Designing a nanobody against a Phytoplasma acyl carrier protein

The starting design is a nanobody that sits against a largely helical face of its target, a Phytoplasma acyl carrier protein. All structures and effects on binding described here come from calculation, and none has been measured.

Target sequence: MIFNKIRDIIIMHKSSIRKEKITLETRLKEDLGLDSFDAVELVIQLENTFKIKINDEAMQQFKTIRDIVDYIQ

Starting nanobody: QVQLVESGGGLVQAGDSLRVSCAGSGFTFDPPLMGWFRQAPGKEREFVASIDKNGETDYADSVRGRFTISRDNAESMMYLQMNSLKPEDTAVYYCAARIIRPDRSGKRYATIYWGQGTQVTVSS

Folding the sequences together gives this model.
């Protein structure tokens, strides 16, 4: 599932985040403490995993896990 | 090869301002993201501020409203203006750049490059 892959990427990047705390409504910055450097890393991992391109405009609009799922489908 | 060199650190009094600078170089130096991290003795390195190639900024809550990051792409320079300094801001400040490169298979890979750091000390 797309959600499970996104969650696993986030946990692999920042292992202090607990898996059960991540939902579709989880906010990347406010809930997970991810900074802008984290965001670039996650976007690259998402592109590689899902074989897609994520432009700067789309990345700026990602606020929650749902935003990422909706972008990927 | 990417190189980052910080300057402008020093000893100041609480309430003072200080500006630190980062000079970047490298034959493919055009980072999508640059920023500042800091590390106080006995603490983990923490995010301070970032600025992307479009000038959009982000700040840690502890410095928001006091620190201003800026970037001069033409000169490959980045700056951190630090106002209303507190003893808690005492740390080594590191310049960072996030660079995206293809690997041998054509996948993209994000690499972070660090400067060697500049000491900022704020006395009470």
């Amino acid at each position: 599932m797309i959600f499970n892959k996104i969650r696993d990427i986030i946990i692999m990047h920042k292992s202090s985040i607990r898996k059960e705390k991540i939902t579709l409504e989880t906010r990347l910055k406010e809930d997970l403490g991810l900074d802008s450097f984290d965001a670039v890393e996650l976007v690259i991992q998402l592109e590689n995993t899902f074989k897609i391109k994520i432009n700067d405009e789309a990345m700026q609009q990602f606020k929650t896990i749902r935003d990422i799922v909706d972008y990927i489908q | 090869q990417v190189q980052l060199v910080e300057s402008g650190g020093g000893l100041v009094q609480a309430g003072d301002s200080l500006r630190v600078s980062c000079a970047g170089s490298g034959f493919t130096f055009d980072p999508p993201l640059m920023g500042w991290f800091r590390q106080a003795p006995g603490k983990e390195r923490e995010f301070v501020a970032s600025i992307d190639k479009n000038g959009e900024t982000d700040y840690a809550d502890s410095v928001r409203g006091r620190f201003t990051i800026s970037r001069d792409n033409a000169e490959s320079m980045m700056y951190l203006q630090m106002n209303s300094l507190k003893p808690e801001d005492t740390a080594v400040y590191y310049c960072a750049a996030r660079i995206i490169r293809p690997d041998r298979s054509g996948k993209r890979y994000a690499t972070i490059y660090w400067g060697q750091g500049t000491q900022v000390t704020v006395s009470s």

Residues are numbered sequentially along each chain, without an antibody numbering scheme. Changes always refer to the binder.

The binder surrounds target F37 with L33 from CDR1, its own F37 and F47 from the framework, S50 from CDR2, and A96, R98 and I112 from CDR3. On one side, binder S50 and D58 hydrogen-bond to target S36. On the other, CDR3 runs along target V40, E41, I44, E47 and N48. Each variant is built on the best design so far, the incumbent, and compared with it.

The first variant, L33I/I112V, is predicted to be harmful. In CDR1, I33 keeps the leucine's contacts with target S36 and F37 and adds V40, while V112 in CDR3 still meets target F37. Binder F47 loses touch with that ring, but these small differences do not clearly explain the result.

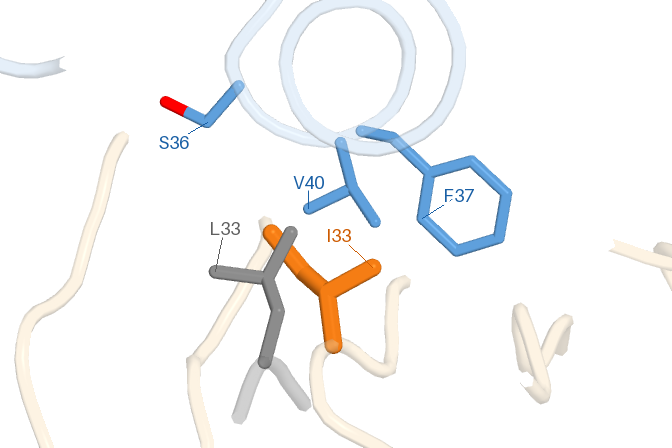
L33I beside target S36, F37 and V40, with the old side chain gray, the new one orange and target residues blue. Each close-up shows one of several predicted models, with close polar atoms joined by dashes; the text goes by what most predictions agree on, which may be fewer bonds.

G35Y/R98K is strongly disfavored by the calculation, which finds no reliable placement for the binder. Binder R98 had formed a salt bridge with target E41 and a hydrogen bond to the backbone of target F37. Lysine keeps the charge with less reach, while tyrosine adds a large ring where G35 in CDR1 only grazed target F37. Crowding is plausible, though the changes cannot be separated.

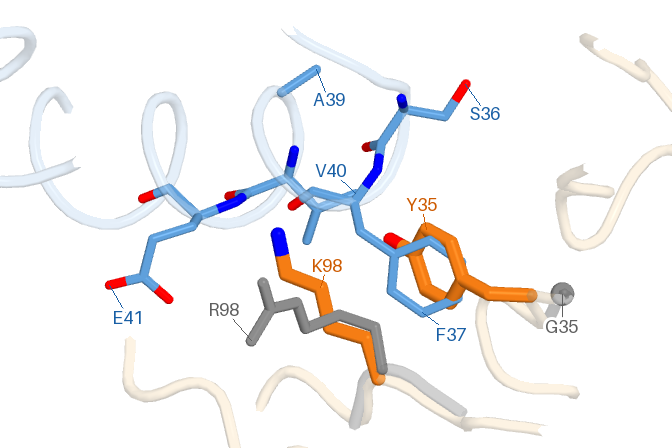
R98K and G35Y laid onto the incumbent's pose, near target S36, F37, V40 and E41.

I100Q, in CDR3, is expected to reduce affinity. The isoleucine lay against target V40 and I44, and glutamine retains only I44. Binder R108 also loses I44, and binder F47 loses target F37. A polar amide is probably a poor cover for this hydrophobic stretch of helix.

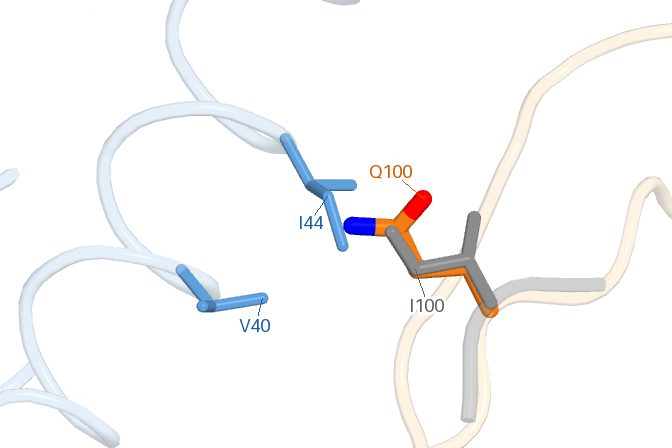
I100Q with target V40 and I44.

R98I/T111Y, both in CDR3, is predicted to be helpful and becomes the incumbent. Isoleucine gives up the arginine's salt bridge and hydrogen bond but stays against target F37 and V40. Position 111 makes no lasting target contact before or after. Nearby, binder I112 moves from target F37 to E41, and binder I100 leaves V40. A nonpolar residue at 98 may suit its neighbors better than a partly buried charge, although Y111 could contribute indirectly.

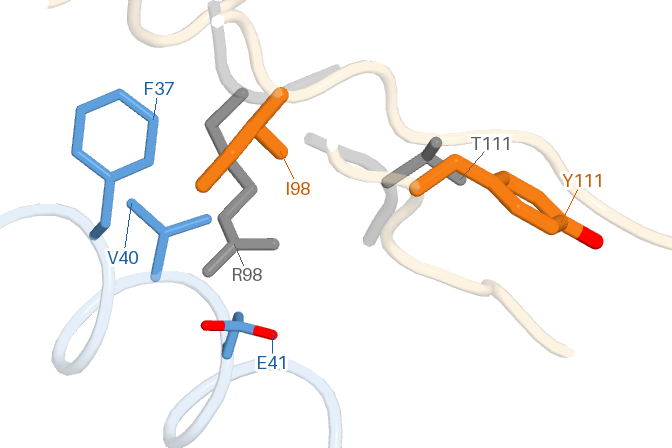
R98I and T111Y, with target F37, V40 and E41.

I100V/I112T is predicted to be harmless, without any gain, so the incumbent stays. Valine still reaches target I44. Threonine turns the contact with target E41 into a hydrogen bond and touches target F37, while binder A110 also meets E41. These additions may offset the smaller hydrophobic surface.

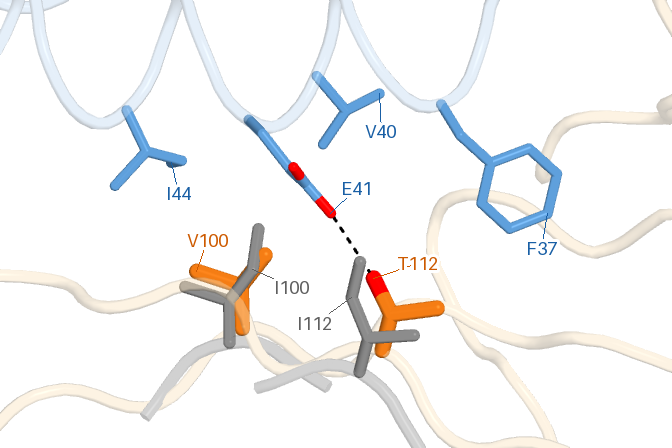
I112T and I100V with target F37, V40, E41 and I44.

G35E/Y109H is expected to reduce affinity sharply. Histidine in CDR3 only brushes target I44, as the tyrosine did. Glutamate now presses against target F37, while binder S50 loses both that ring and its hydrogen bond to target S36, and binder F47 loses target D35. A charged side chain in the space left by glycine probably disturbs the pocket.

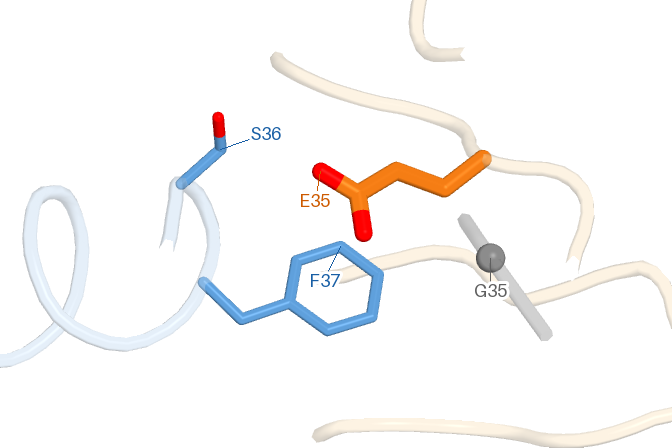
G35E beside target S36 and F37.

The calculation strongly disfavors A96F/R108K and cannot place the binder with confidence. Binder A96 already touched target F37, so a phenylalanine may not fit. Binder R108 had a salt bridge to target E47 and a backbone hydrogen bond with N48, which lysine could in principle preserve. Either CDR3 change could be responsible.

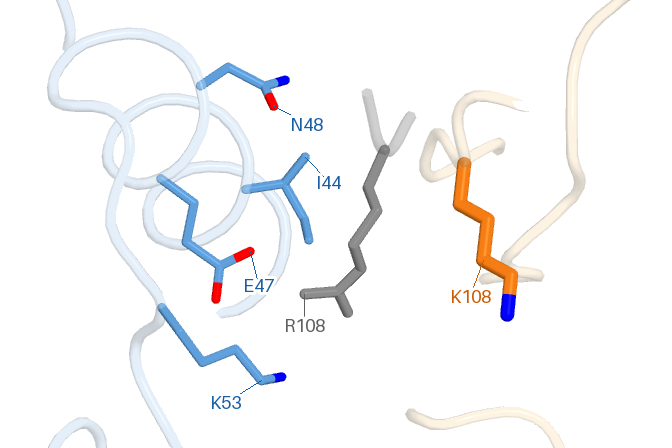
R108K laid onto the incumbent's pose, near target I44, E47, N48 and K53.

G35N/K107E is predicted to be very harmful. In CDR3, E107 keeps the lysine's contact with target N48 and adds a salt bridge to K51, while N35 touches target F37 and hydrogen-bonds to S36. Yet binder S50 and F47 lose the same contacts as with G35E. The repetition suggests that filling position 35 costs more than the new bonds return.

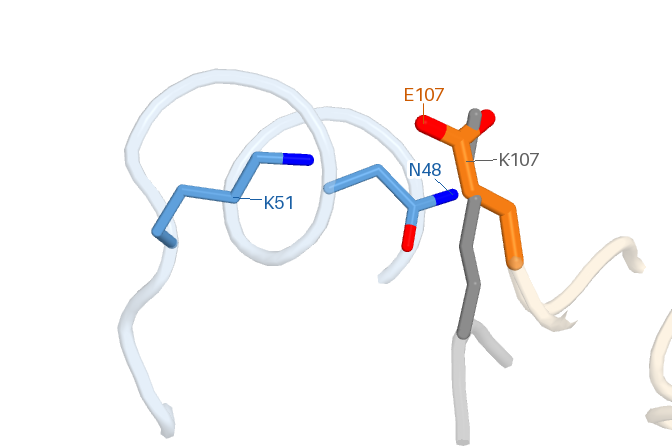
K107E with target N48 and K51.

S50Q alone is expected to reduce affinity greatly. The CDR2 serine hydrogen-bonded to target S36 and lay against target F37, whereas glutamine only skims target D35 and F37. The binder shifts, its D58 losing target K29 and S36 and its F47 losing D35. This site apparently needs a short side chain, and polarity alone is not enough.

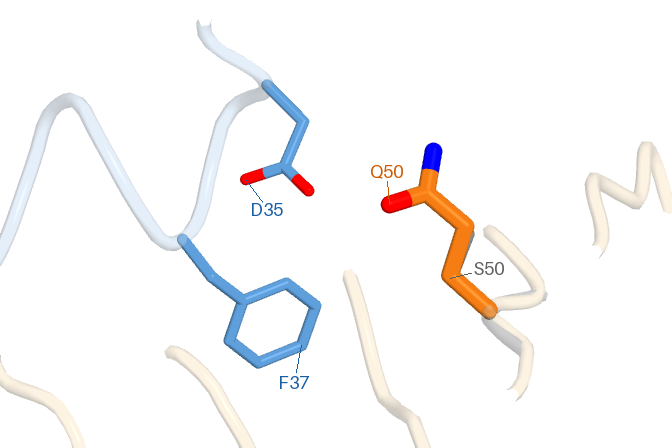
S50Q near target D35 and F37, with the old binder laid onto the new pose.

I100F/R108N is heavily disfavored by the calculation. The binder moves: F100 leaves target I44 for D56 and M59, and N108 trades target E47 and N48 for contact with D56, including a bond between backbones. Other new contacts appear, but binder L33 and S50 lose their hold on target S36. Added bulk, the missing salt bridge or both may dislodge CDR3.

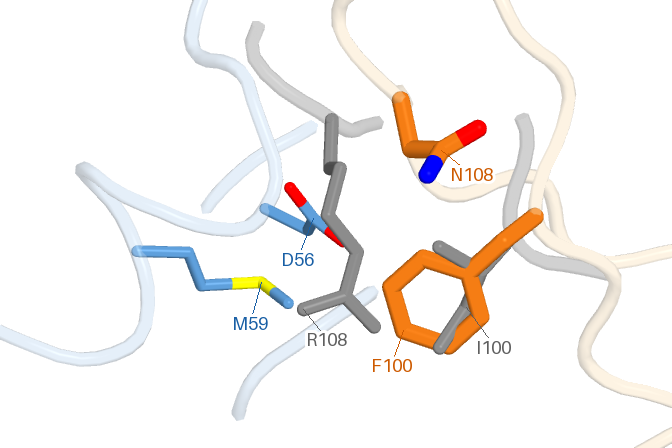
I100F and R108N near target D56 and M59, with the old binder laid onto the new pose.

D58N, in CDR2, is predicted to be harmless and is not carried forward. Asparagine keeps the hydrogen bond to target S36 but drops the salt bridge with target K29. That ion pair seems to contribute little, as is common where water competes for the charges.

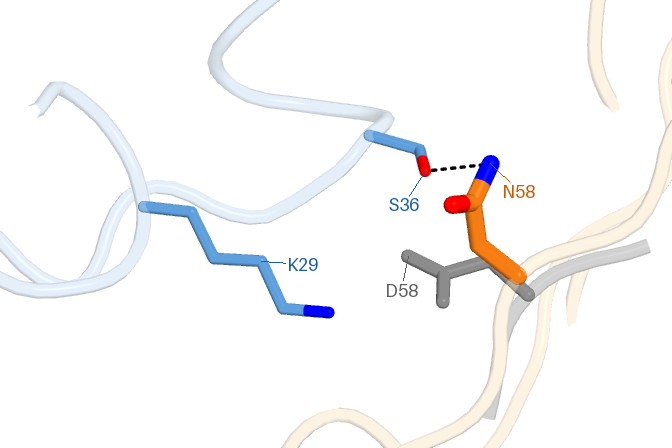
D58N with target K29 and S36.

Y109Q is expected to enhance affinity and becomes the incumbent. The tyrosine made only glancing contact with target I44, whereas glutamine hydrogen-bonds to target Q45, and binder A110 settles against target E41. A flexible amide appears well matched to this polar part of the helix. Because the change is made alone, the predicted gain can be assigned to it.

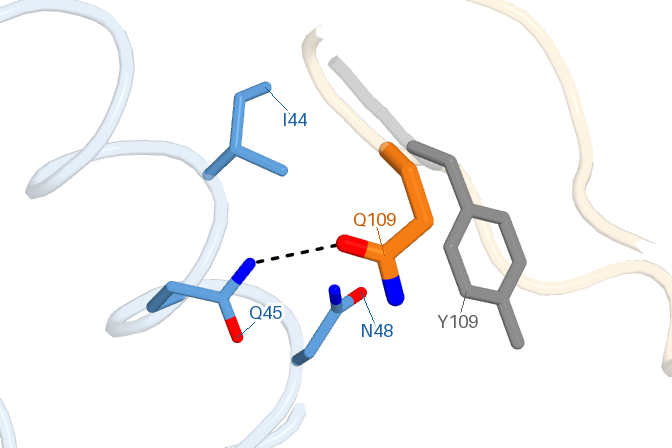
Y109Q with target I44, Q45 and N48.

G35L/A96S is predicted to be very harmful, leaving no dependable model of the complex. Both binder positions bordered target F37. Leucine offers a hydrophobic partner but may simply be too large, and serine brings a hydroxyl to a site where alanine met the ring with a methyl group.

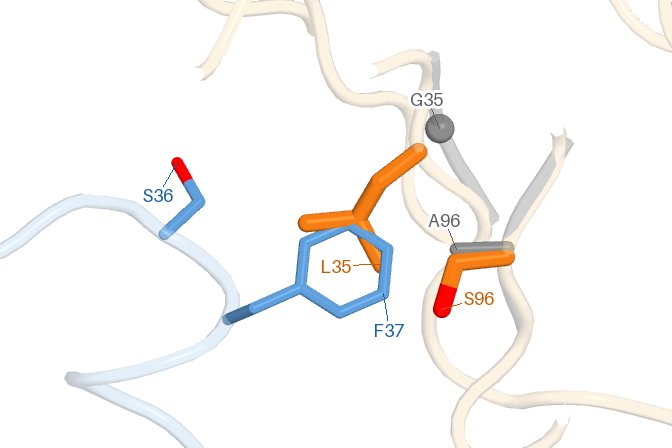
G35L and A96S laid onto the incumbent's pose, near target S36 and F37.

A97M/R108D is also strongly disfavored by the calculation, and the binder's position becomes uncertain. Aspartate puts a negative charge where arginine paired with target E47, which could cause repulsion. Methionine enlarges a CDR3 residue that hardly reached target F37 and might disturb the base of the loop.

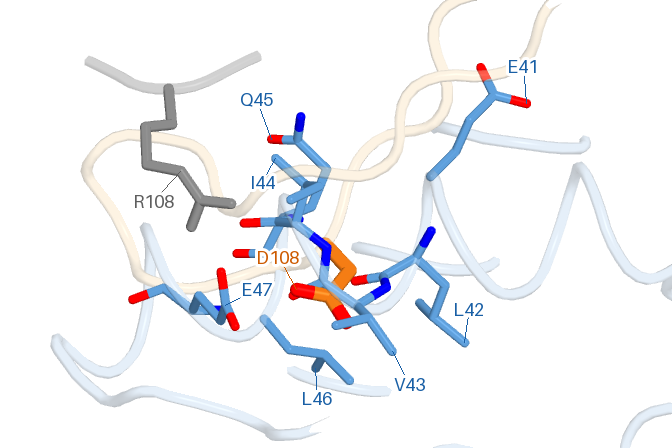
R108D laid onto the incumbent's pose, beside target residues E41 through E47.

Y59F is predicted to be neutral, and the incumbent stands. The CDR2 tyrosine had only marginal contact with target K29, and phenylalanine has no persistent target partner. The hydroxyl seems dispensable here.

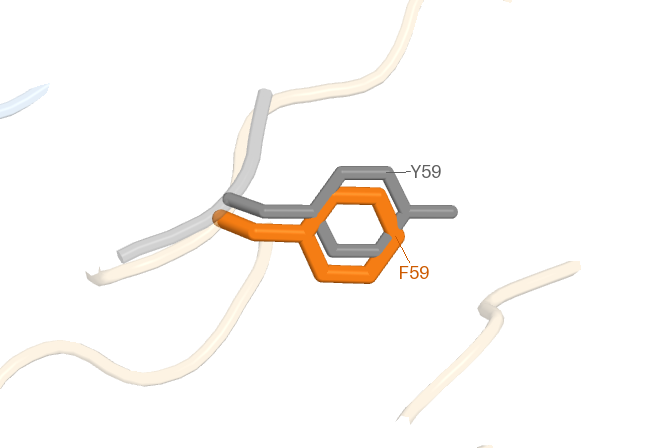
Y59F, with no target residue close enough to be drawn.

I99V/A110L, in CDR3, is expected to reduce affinity. Position 99 stays clear of the target with either residue. Leucine extends the alanine's contact with target E41 to V40 and I44, but binder Q109 loses its hydrogen bond to target Q45. The extra bulk may buy hydrophobic contact at the expense of a more useful neighboring bond.

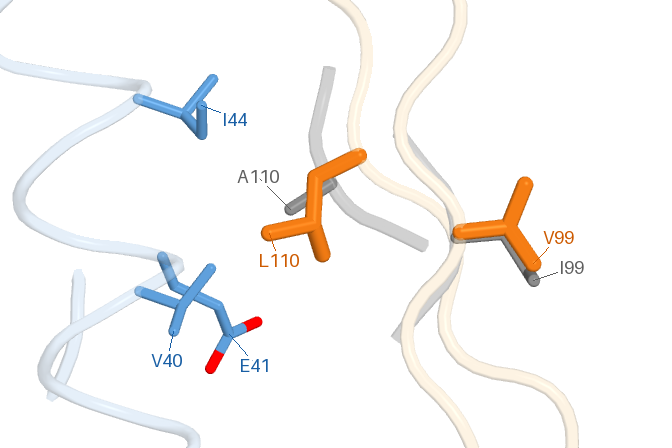
A110L and I99V, with target V40, E41 and I44.

I100V/I112T, now made on the incumbent carrying Q109, is predicted to be harmful. As before, V100 touches target I44, and T112 touches target F37 and hydrogen-bonds to E41; binder L33 also gains target V40. This time, however, binder I112 already reached both F37 and E41, and binder A110 already met E41, so there may be less to gain. The effect of a pair of changes can depend on its background.

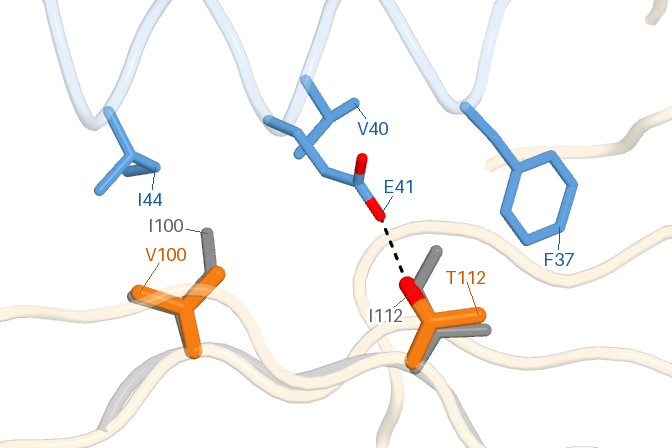
I112T and I100V in the Q109 background, with target F37, V40, E41 and I44.

G35Y/I100P is expected to reduce affinity severely, and no credible binding arrangement emerges. Tyrosine again puts bulk beside target F37. Proline replaces the isoleucine that covered target I44 and restricts the CDR3 backbone, so both changes are plausible causes.

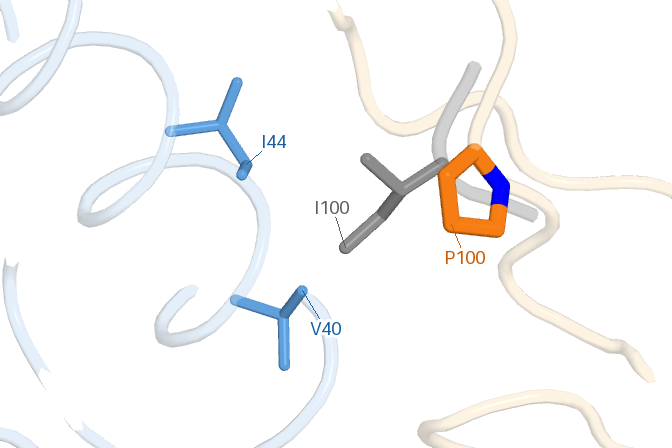
I100P laid onto the incumbent's pose, near target V40 and I44.

M34Y, in CDR1, is predicted to be harmless but is not kept. Both side chains have only faint contact with target F37, and binder F47's separation from that ring has no evident cost. Position 34 probably points away from the pocket, which would explain its tolerance of a larger residue.

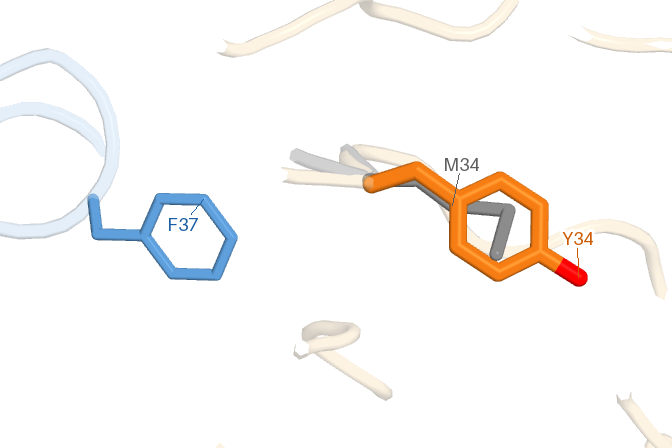
M34Y near target F37.

The best design overall carries R98I/Y109Q/T111Y. The calculation favors it by a wide margin over the start and models its interface with confidence.

Final nanobody: QVQLVESGGGLVQAGDSLRVSCAGSGFTFDPPLMGWFRQAPGKEREFVASIDKNGETDYADSVRGRFTISRDNAESMMYLQMNSLKPEDTAVYYCAAIIIRPDRSGKRQAYIYWGQGTQVTVSS

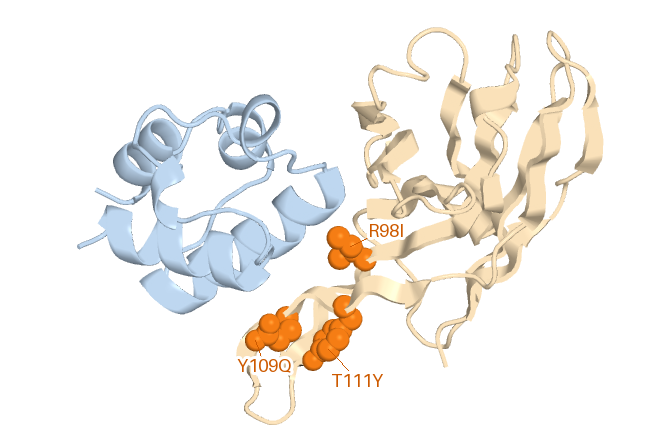
The final complex, with the target pale blue, the binder pale orange and side chains that differ from the start as orange spheres.

The predictions favor a binder that encloses target F37 in a mostly hydrophobic pocket, lined by binder L33, F37, F47, I98 and I112, with small residues at 35, 50 and 96. Binder S50 supplies a short hydrogen-bonding side chain for target S36, and position 58 can bond to the same serine as either aspartate or asparagine. Along the helix, the favored arrangement has isoleucines at binder 98 and 100 covering target V40 and I44, a small A110 against target E41, Q109 bonding to target Q45, and R108 paired with target E47.

The predictions argue against lengthening binder S50 or putting a polar amide at 100. Every variant replacing binder G35, A96 or R108 is strongly disfavored, though each includes a second change, so keeping them is a precaution more than a proven need. Extra contacts or salt bridges should not be pursued at the cost of the binder's fit around target S36 and F37.